Student: Which surface of the target, a VapC family toxin from Actinomycetota, does this minibinder cover?

Target: MSELEGVAGAEPVVIDTMIAGALISRRALAAKYDVHLAGRPLVVSFITVAELRFGALKAGWGATRIESLESRLSAMTVVPSDSDLADAYAELRLACHRAGHGLQQKNHEADRWIAATAVRFGLPLVSDDSIFDNVPGLVNIRIPS

Starting binder: MVYRSPRRRRSSGNPHIDRELDRFELRLFVQLSFLELNGRPTREAIVAVIRRAVRRFLRRVRR

Co-folded model of the target and the binder:
């Protein structure tokens, strides 16, 4: 498979923390979504990086596993928190509030950053979490159980 | 790779164009980074990515 085939057919996708973690650790969840991820450039929010690093630290990963995590993250595009993303986040939260969507709730802050990344850049979000269903302005890809 | 917006381009005066420029810049960055992960890209591959990004941008600003 050549690099040019990836360019010709590969639209980028945003992935959430669970999908990213599954890819890095080769868990079954990654296999479930392979049809939507293979050959596509992967985009993550800054918050996903923070969450993955926290999980690794909490689980007591050694230096070799942490280096592997960082290596896999380097193959993804990380969207940092900046003024433009903060604007997108605020607009998204307001839209969710007006729609009565659960993503506006305090306990979904990380999910809002992830969705805001996707909405800001007009990219689909691949996630197994139903919280992203029917989010205003978001195209999500979820395979129902 | 950490994406860095080129900055300071909030001044086209057209919010639709500004939004589409923001999207164009990220998509270009992402596609070029992806080429680099798969080996050293040829000049032809780089030009193809740029041309595709420009065509998408032009199509979308006409909406």

Tutor: A largely nonpolar patch around the target's P12, P41, V43, T77 and F121, bordered by charged E11 and R120. The binder's first helix lies across it, its N-terminus pairs with the backbone from target S74 to V78, and its second helix reaches target V7 and A8. All structures and outcomes here are model predictions, untested by experiment.

Student: What happens with the binder replacements M1I, F29Y and R56E?

Tutor: Predicted binding is reduced. I1 keeps the backbone hydrogen bonds to target S74, M76 and V78, and Y29 still rests on target T77. E56 loses only a glancing contact with target E11. Charge repulsion may contribute, but the contacts explain little. The starting design remains the parent, the best so far, on which each design builds.

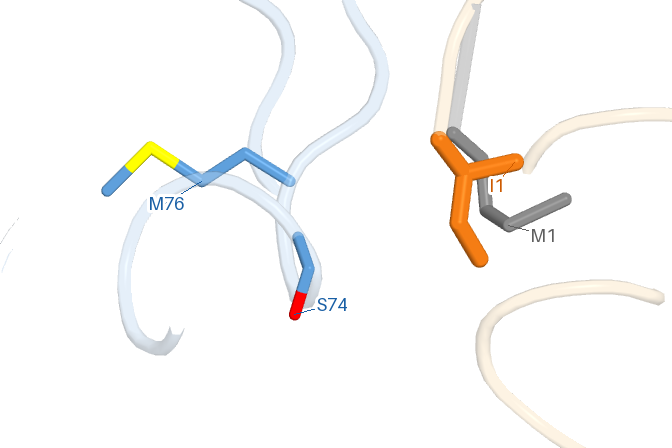
M1I near target S74 and M76, with the old side chain gray, the new one orange and target residues blue. Here and below, any dashes link polar atoms that lie close in one sampled model; the text follows the consensus of the predictions, so the two can differ.

Student: And Y3S with R23Y?

Tutor: The predicted effect is strongly negative, with no reliable binding pose. In the parent, Y3 and R23 both lean on target F121, and R23 hydrogen-bonds to the backbone of target V119 and R120. Serine lacks the ring and tyrosine lacks arginine's multiple donors, so either could be responsible.

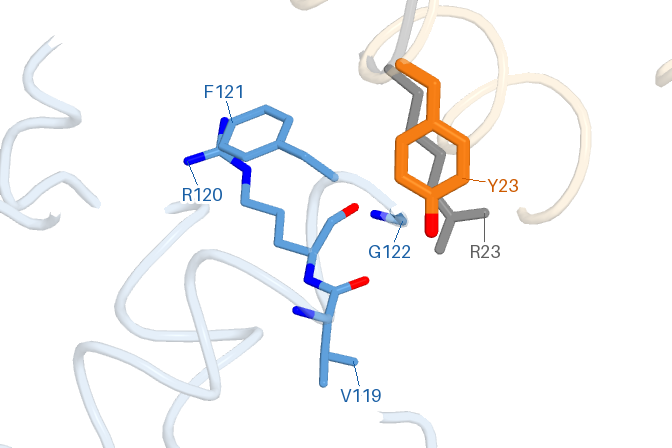
R23Y, overlaid on the parent's pose, near target V119, R120, F121 and G122.

Student: How about Q31F and R63Q?

Tutor: Predicted binding is improved. Q31 makes a hydrogen bond to the backbone of target A10, whereas F31 lies against target A10, P12 and P41. Prolines offer good surfaces for an aromatic ring, and position 63 makes no lasting contact, so F31 is the likelier cause. Although binder V30 loses touch with target V43, this becomes the parent.

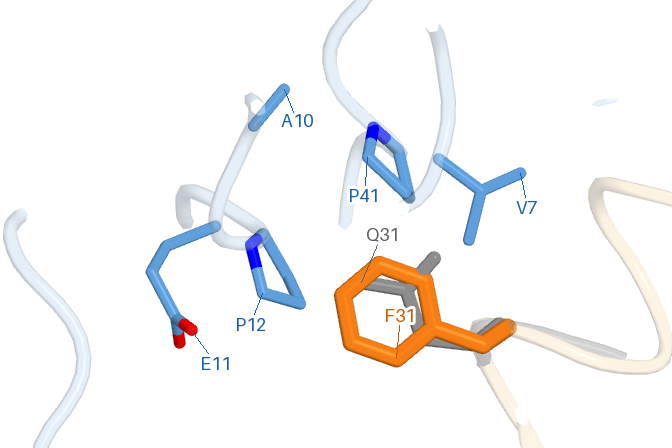
Q31F among target V7, A10, E11, P12 and P41.

Student: What of D22Q, R27V and V30E?

Tutor: They are predicted to be severely damaging, leaving no convincing pose. The replacements remove the charges behind two salt bridges, D22 to target R120 and R27 to target E11. They also put a carboxylate where V30 meets target P12, P41 and T77, probably a costly place to bury charge.

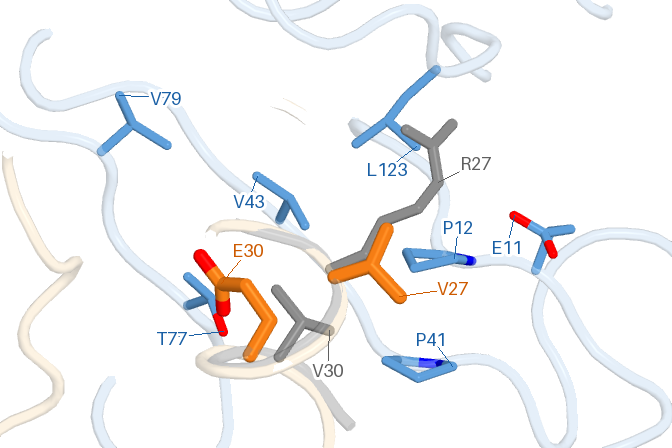
V30E and R27V, overlaid on the parent's pose, near target E11, P12, P41, V43 and T77.

Student: Suppose the design carries Y3A and F34L.

Tutor: It falls far behind in the prediction, without a dependable pose. Two rings disappear together: Y3 from target F121, and F34 from target V7, G39, R40 and P41. The smaller side chains presumably cover too little of these surfaces.

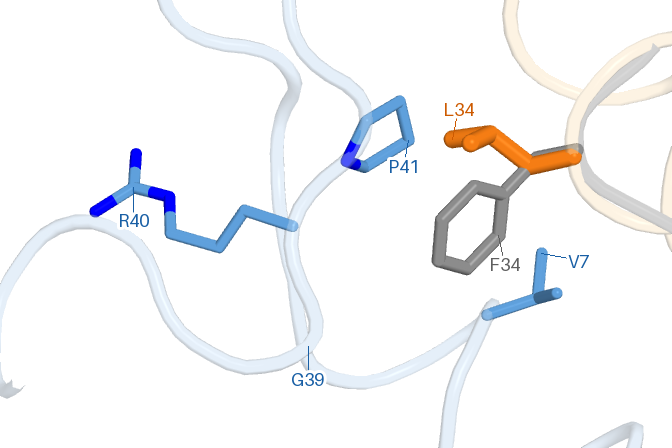
F34L, overlaid on the parent's pose, near target V7, G39, R40 and P41.

Student: What do D22E, V47R and R52E do?

Tutor: The calculation disfavors them. E22 keeps the salt bridge to target R120, stays near the like-charged target D84 and adds contact with target F121. Position 47 stays off the interface. The visible loss is at 52, where arginine touches target V7 and A8 and hydrogen-bonds to the A8 backbone, while glutamate does neither.

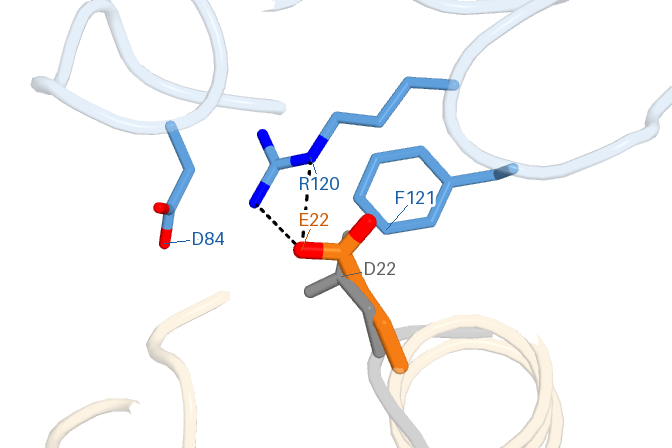
D22E beside target D84, R120 and F121.

Student: And Y3Q together with R52A?

Tutor: Predicted binding is sharply reduced, and no trustworthy pose emerges. Glutamine could still supply the backbone bond to target V78, but not a ring against target F121. Alanine lacks R52's reach toward target A8, so both ends of the interface may suffer.

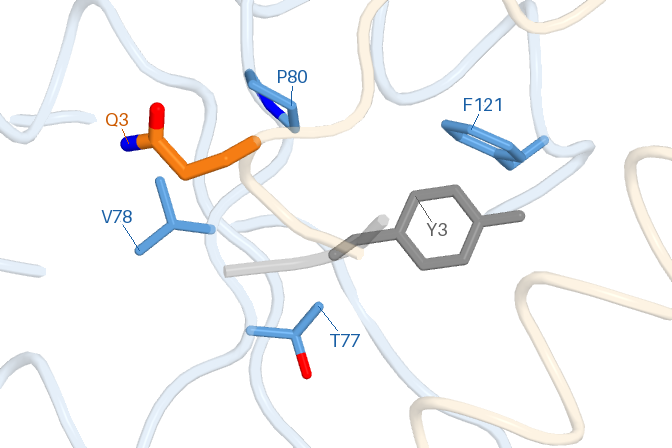
Y3Q, overlaid on the parent's pose, near target T77, V78, P80 and F121.

Student: How do L35R and L37I fare?

Tutor: The predicted effect is negative. I37 sits against target A75 as leucine does, but R35 gives up L35's contact with target V7. A charged side chain plausibly suits that nonpolar spot less well.

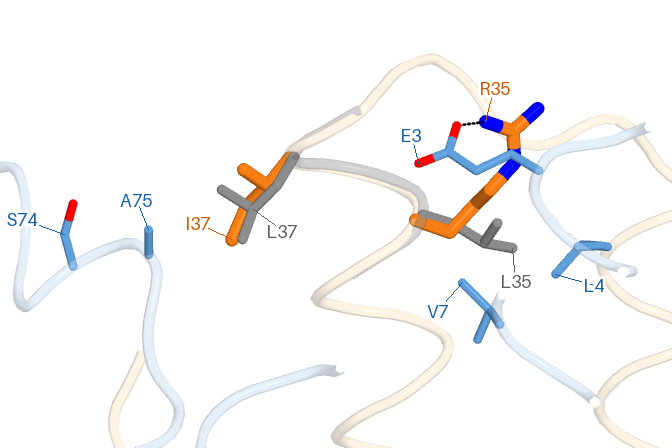
L35R and L37I near target L4, V7, S74 and A75.

Student: What about F34H with R52E?

Tutor: This design comes out behind in the prediction. The smaller, more polar H34 retains only target P41 of F34's partners, and E52 merely grazes target A8, without the hydrogen bond. A new salt bridge from binder R56 to target E11 apparently cannot compensate.

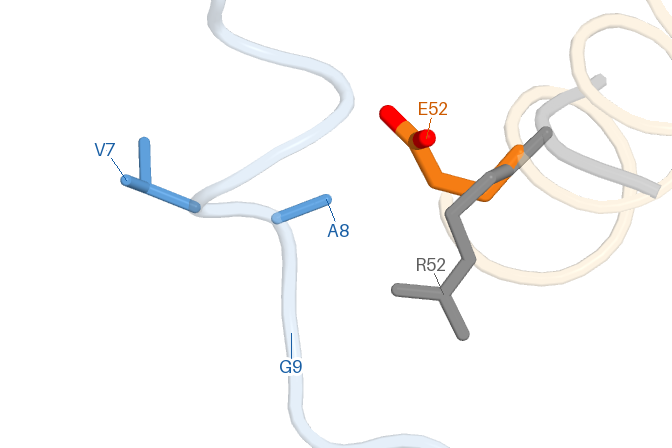
R52E near target V7, A8 and G9.

Student: And M1L, L37N and R56D?

Tutor: Predicted binding is reduced. L1 preserves the backbone pairing, position 56 has no lasting contact before or after, and binder R60 gains a salt bridge to target E11. However, N37 all but leaves target A75, which suggests that a nonpolar side chain fits better there.

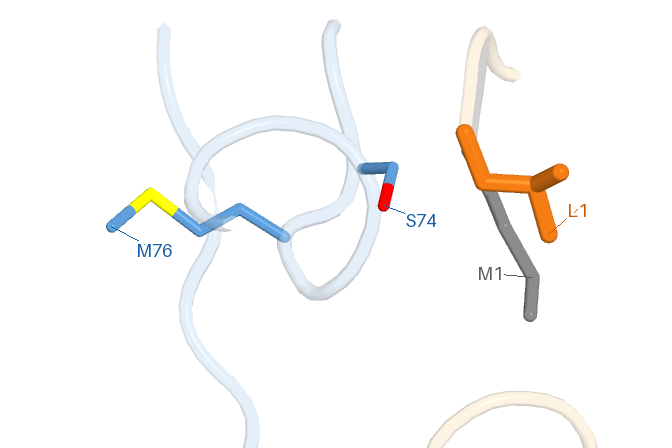
M1L beside target S74 and M76.

Student: What follows from R27K and R52W?

Tutor: They are heavily disfavored by the calculation. K27 keeps the salt bridge to target E11 but loses arginine's hydrogen bonds to the backbone of target F121 and G122. W52 touches target L4 and A8, trading away its own backbone bond. Binder R56 also pairs with E11, so charge pairing alone seems insufficient.

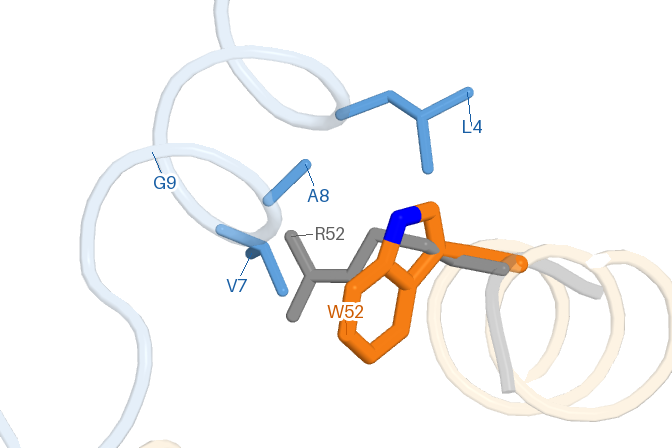
R52W near target L4, V7, A8 and G9.

Student: How about R23K, R27H and F31L?

Tutor: The predicted effect is negative. K23 stays on target F121 but loses the bonds to the target's V119 and R120 backbone. H27 bonds to the F121 backbone and touches target L123, but drops the E11 salt bridge. L31 retains only target P12. Each gives something up, so the blame cannot be assigned.

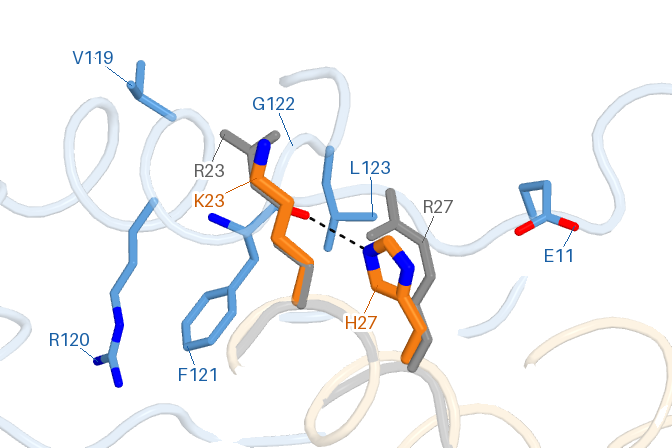
R23K and R27H near target E11, V119, R120, F121, G122 and L123.

Student: What happens with L26F, L37V and R40E on the binder?

Tutor: The combination is predicted to be advantageous. L26 touches only target F121, whereas F26 reaches target V43, T77, V79, F121 and L123. V37 keeps the contact with target A75, and binder position 40 stays clear of the target. Filling that hydrophobic pocket is the likeliest explanation, though no replacement is isolated. All three pass into the new parent.

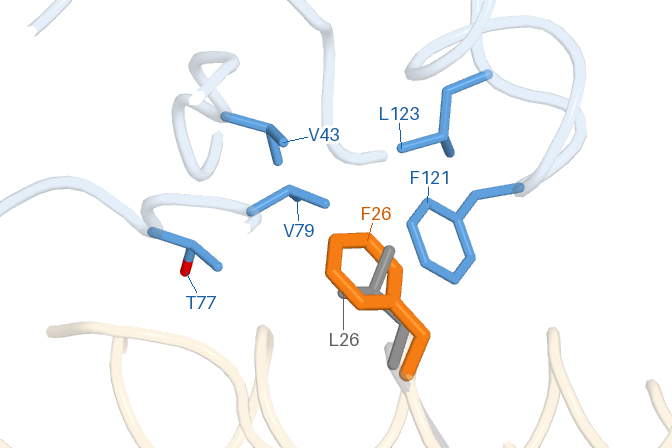
L26F among target V43, T77, V79, F121 and L123.

Student: And R10K, S33H and R52S?

Tutor: Predicted binding is essentially unchanged, so the parent stays. Position 10 remains off the interface. S52 loses the bond to target A8, while H33 gains one to the backbone of target S74, and binder V30 and F34 pick up target V43 and G39, respectively. The gains may offset the loss.

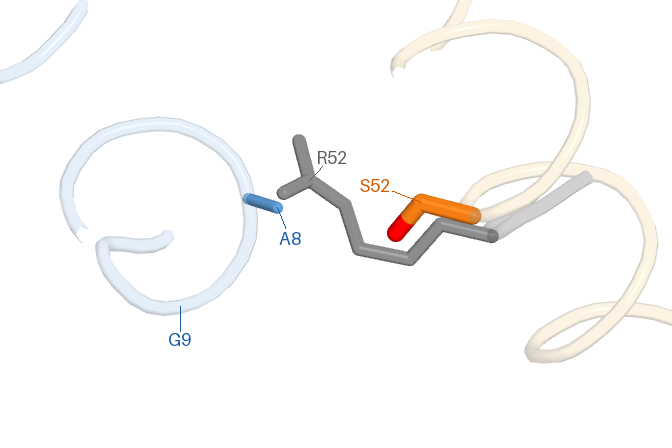
R52S near target A8 and G9.

Student: What if R52S comes with R8T and I50T instead?

Tutor: That is disfavored by the calculation. The bond to target A8 goes again, now without H33's new one, although binder V30 still gains target V43. Binder positions 8 and 50 make no steady target contact, but threonine at 50 might weaken the second helix.

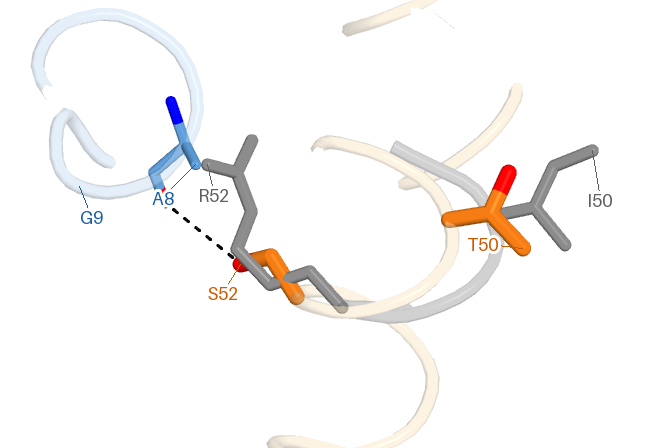
R52S and I50T, with target A8 and G9.

Student: What do Y3I, R23E and F26Y give?

Tutor: A large drop in predicted binding, with no credible pose. I3 removes a ring from target F121, E23 puts an acid where arginine donates to the target's backbone oxygens, and Y26 brings a hydroxyl to the hydrophobic pocket. Any of these could contribute.

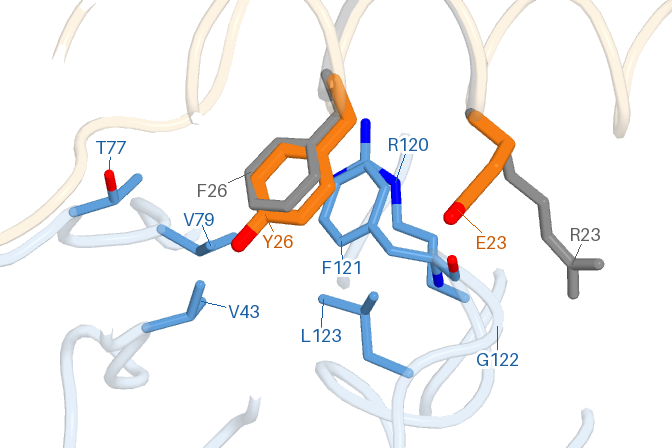
F26Y and R23E, overlaid on the parent's pose, near target V43, V79, R120, F121 and L123.

Student: And F26Y with R23H and R52L?

Tutor: Those are predicted to be very damaging. Y26 stays in the pocket but loses target T77. H23 keeps the backbone bond to target R120 but not V119, and L52 touches target V7 and A8 without a hydrogen bond. These modest losses only partly explain so large a fall.

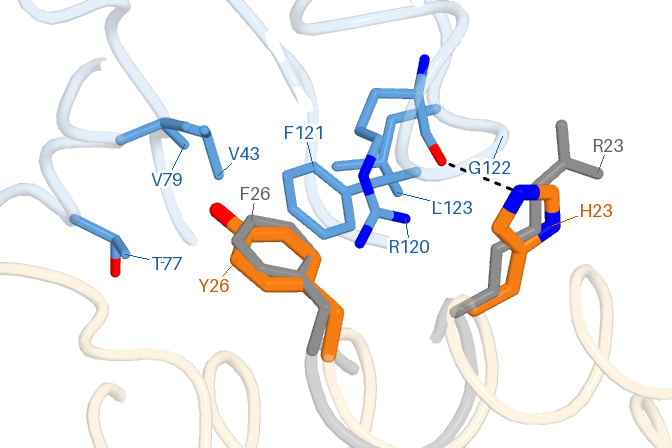
F26Y and R23H near target V43, T77, V79, R120, F121 and L123.

Student: How do V30F and F34W fare?

Tutor: They come out far behind in the prediction. F30 adds target V43, and W34 exchanges target R40 for A8 and G9. Meanwhile, binder F26 and F29 lose target T77, and F31 loses target P41. The extra bulk seems to displace its neighbors.

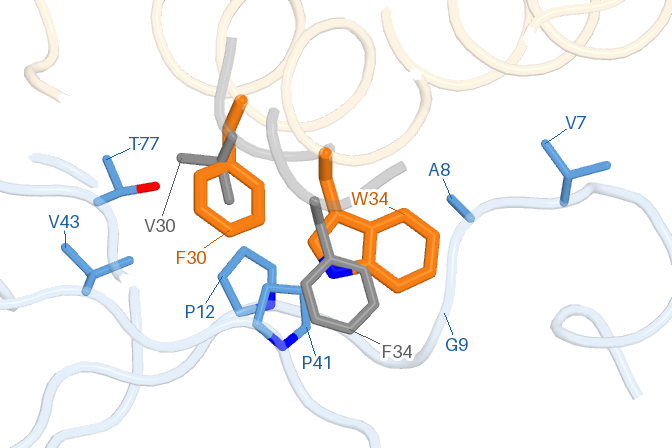
V30F and F34W near target A8, G9, P12, P41, V43 and T77.

Student: So which design is best overall?

Tutor: The one carrying L26F, Q31F, L37V, R40E and R63Q, which is favored over the start and has a confidently predicted interface.

Final binder: MVYRSPRRRRSSGNPHIDRELDRFEFRLFVFLSFLEVNGEPTREAIVAVIRRAVRRFLRRVRQ

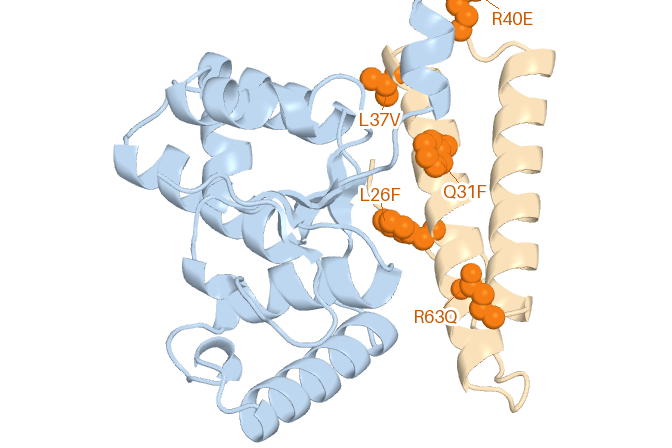
The final complex, with the target pale blue, the binder pale orange and side chains that differ from the start as orange spheres.

Student: What does this target want from a binder?

Tutor: Allowing that the replacements always come in groups, the predictions favor a nonpolar helical face: F26 in the pocket by target V79 and F121, F31 and F34 against the target's prolines, a compact V30 between them, and a nonpolar residue at 37 on target A75.

Around that core, they favor backbone pairing at the binder's N-terminus, Y3 on target F121, an acid at 22 for target R120, and arginines at 23 and 27 for the target's backbone and E11. R52's bond to target A8 appears useful, though perhaps replaceable by contacts elsewhere. They argue against losing the ring at 3, adding polarity at 26, 30, 34, 35 or 37, shortening the arginines at 23 and 27, and enlarging 30 and 34 together.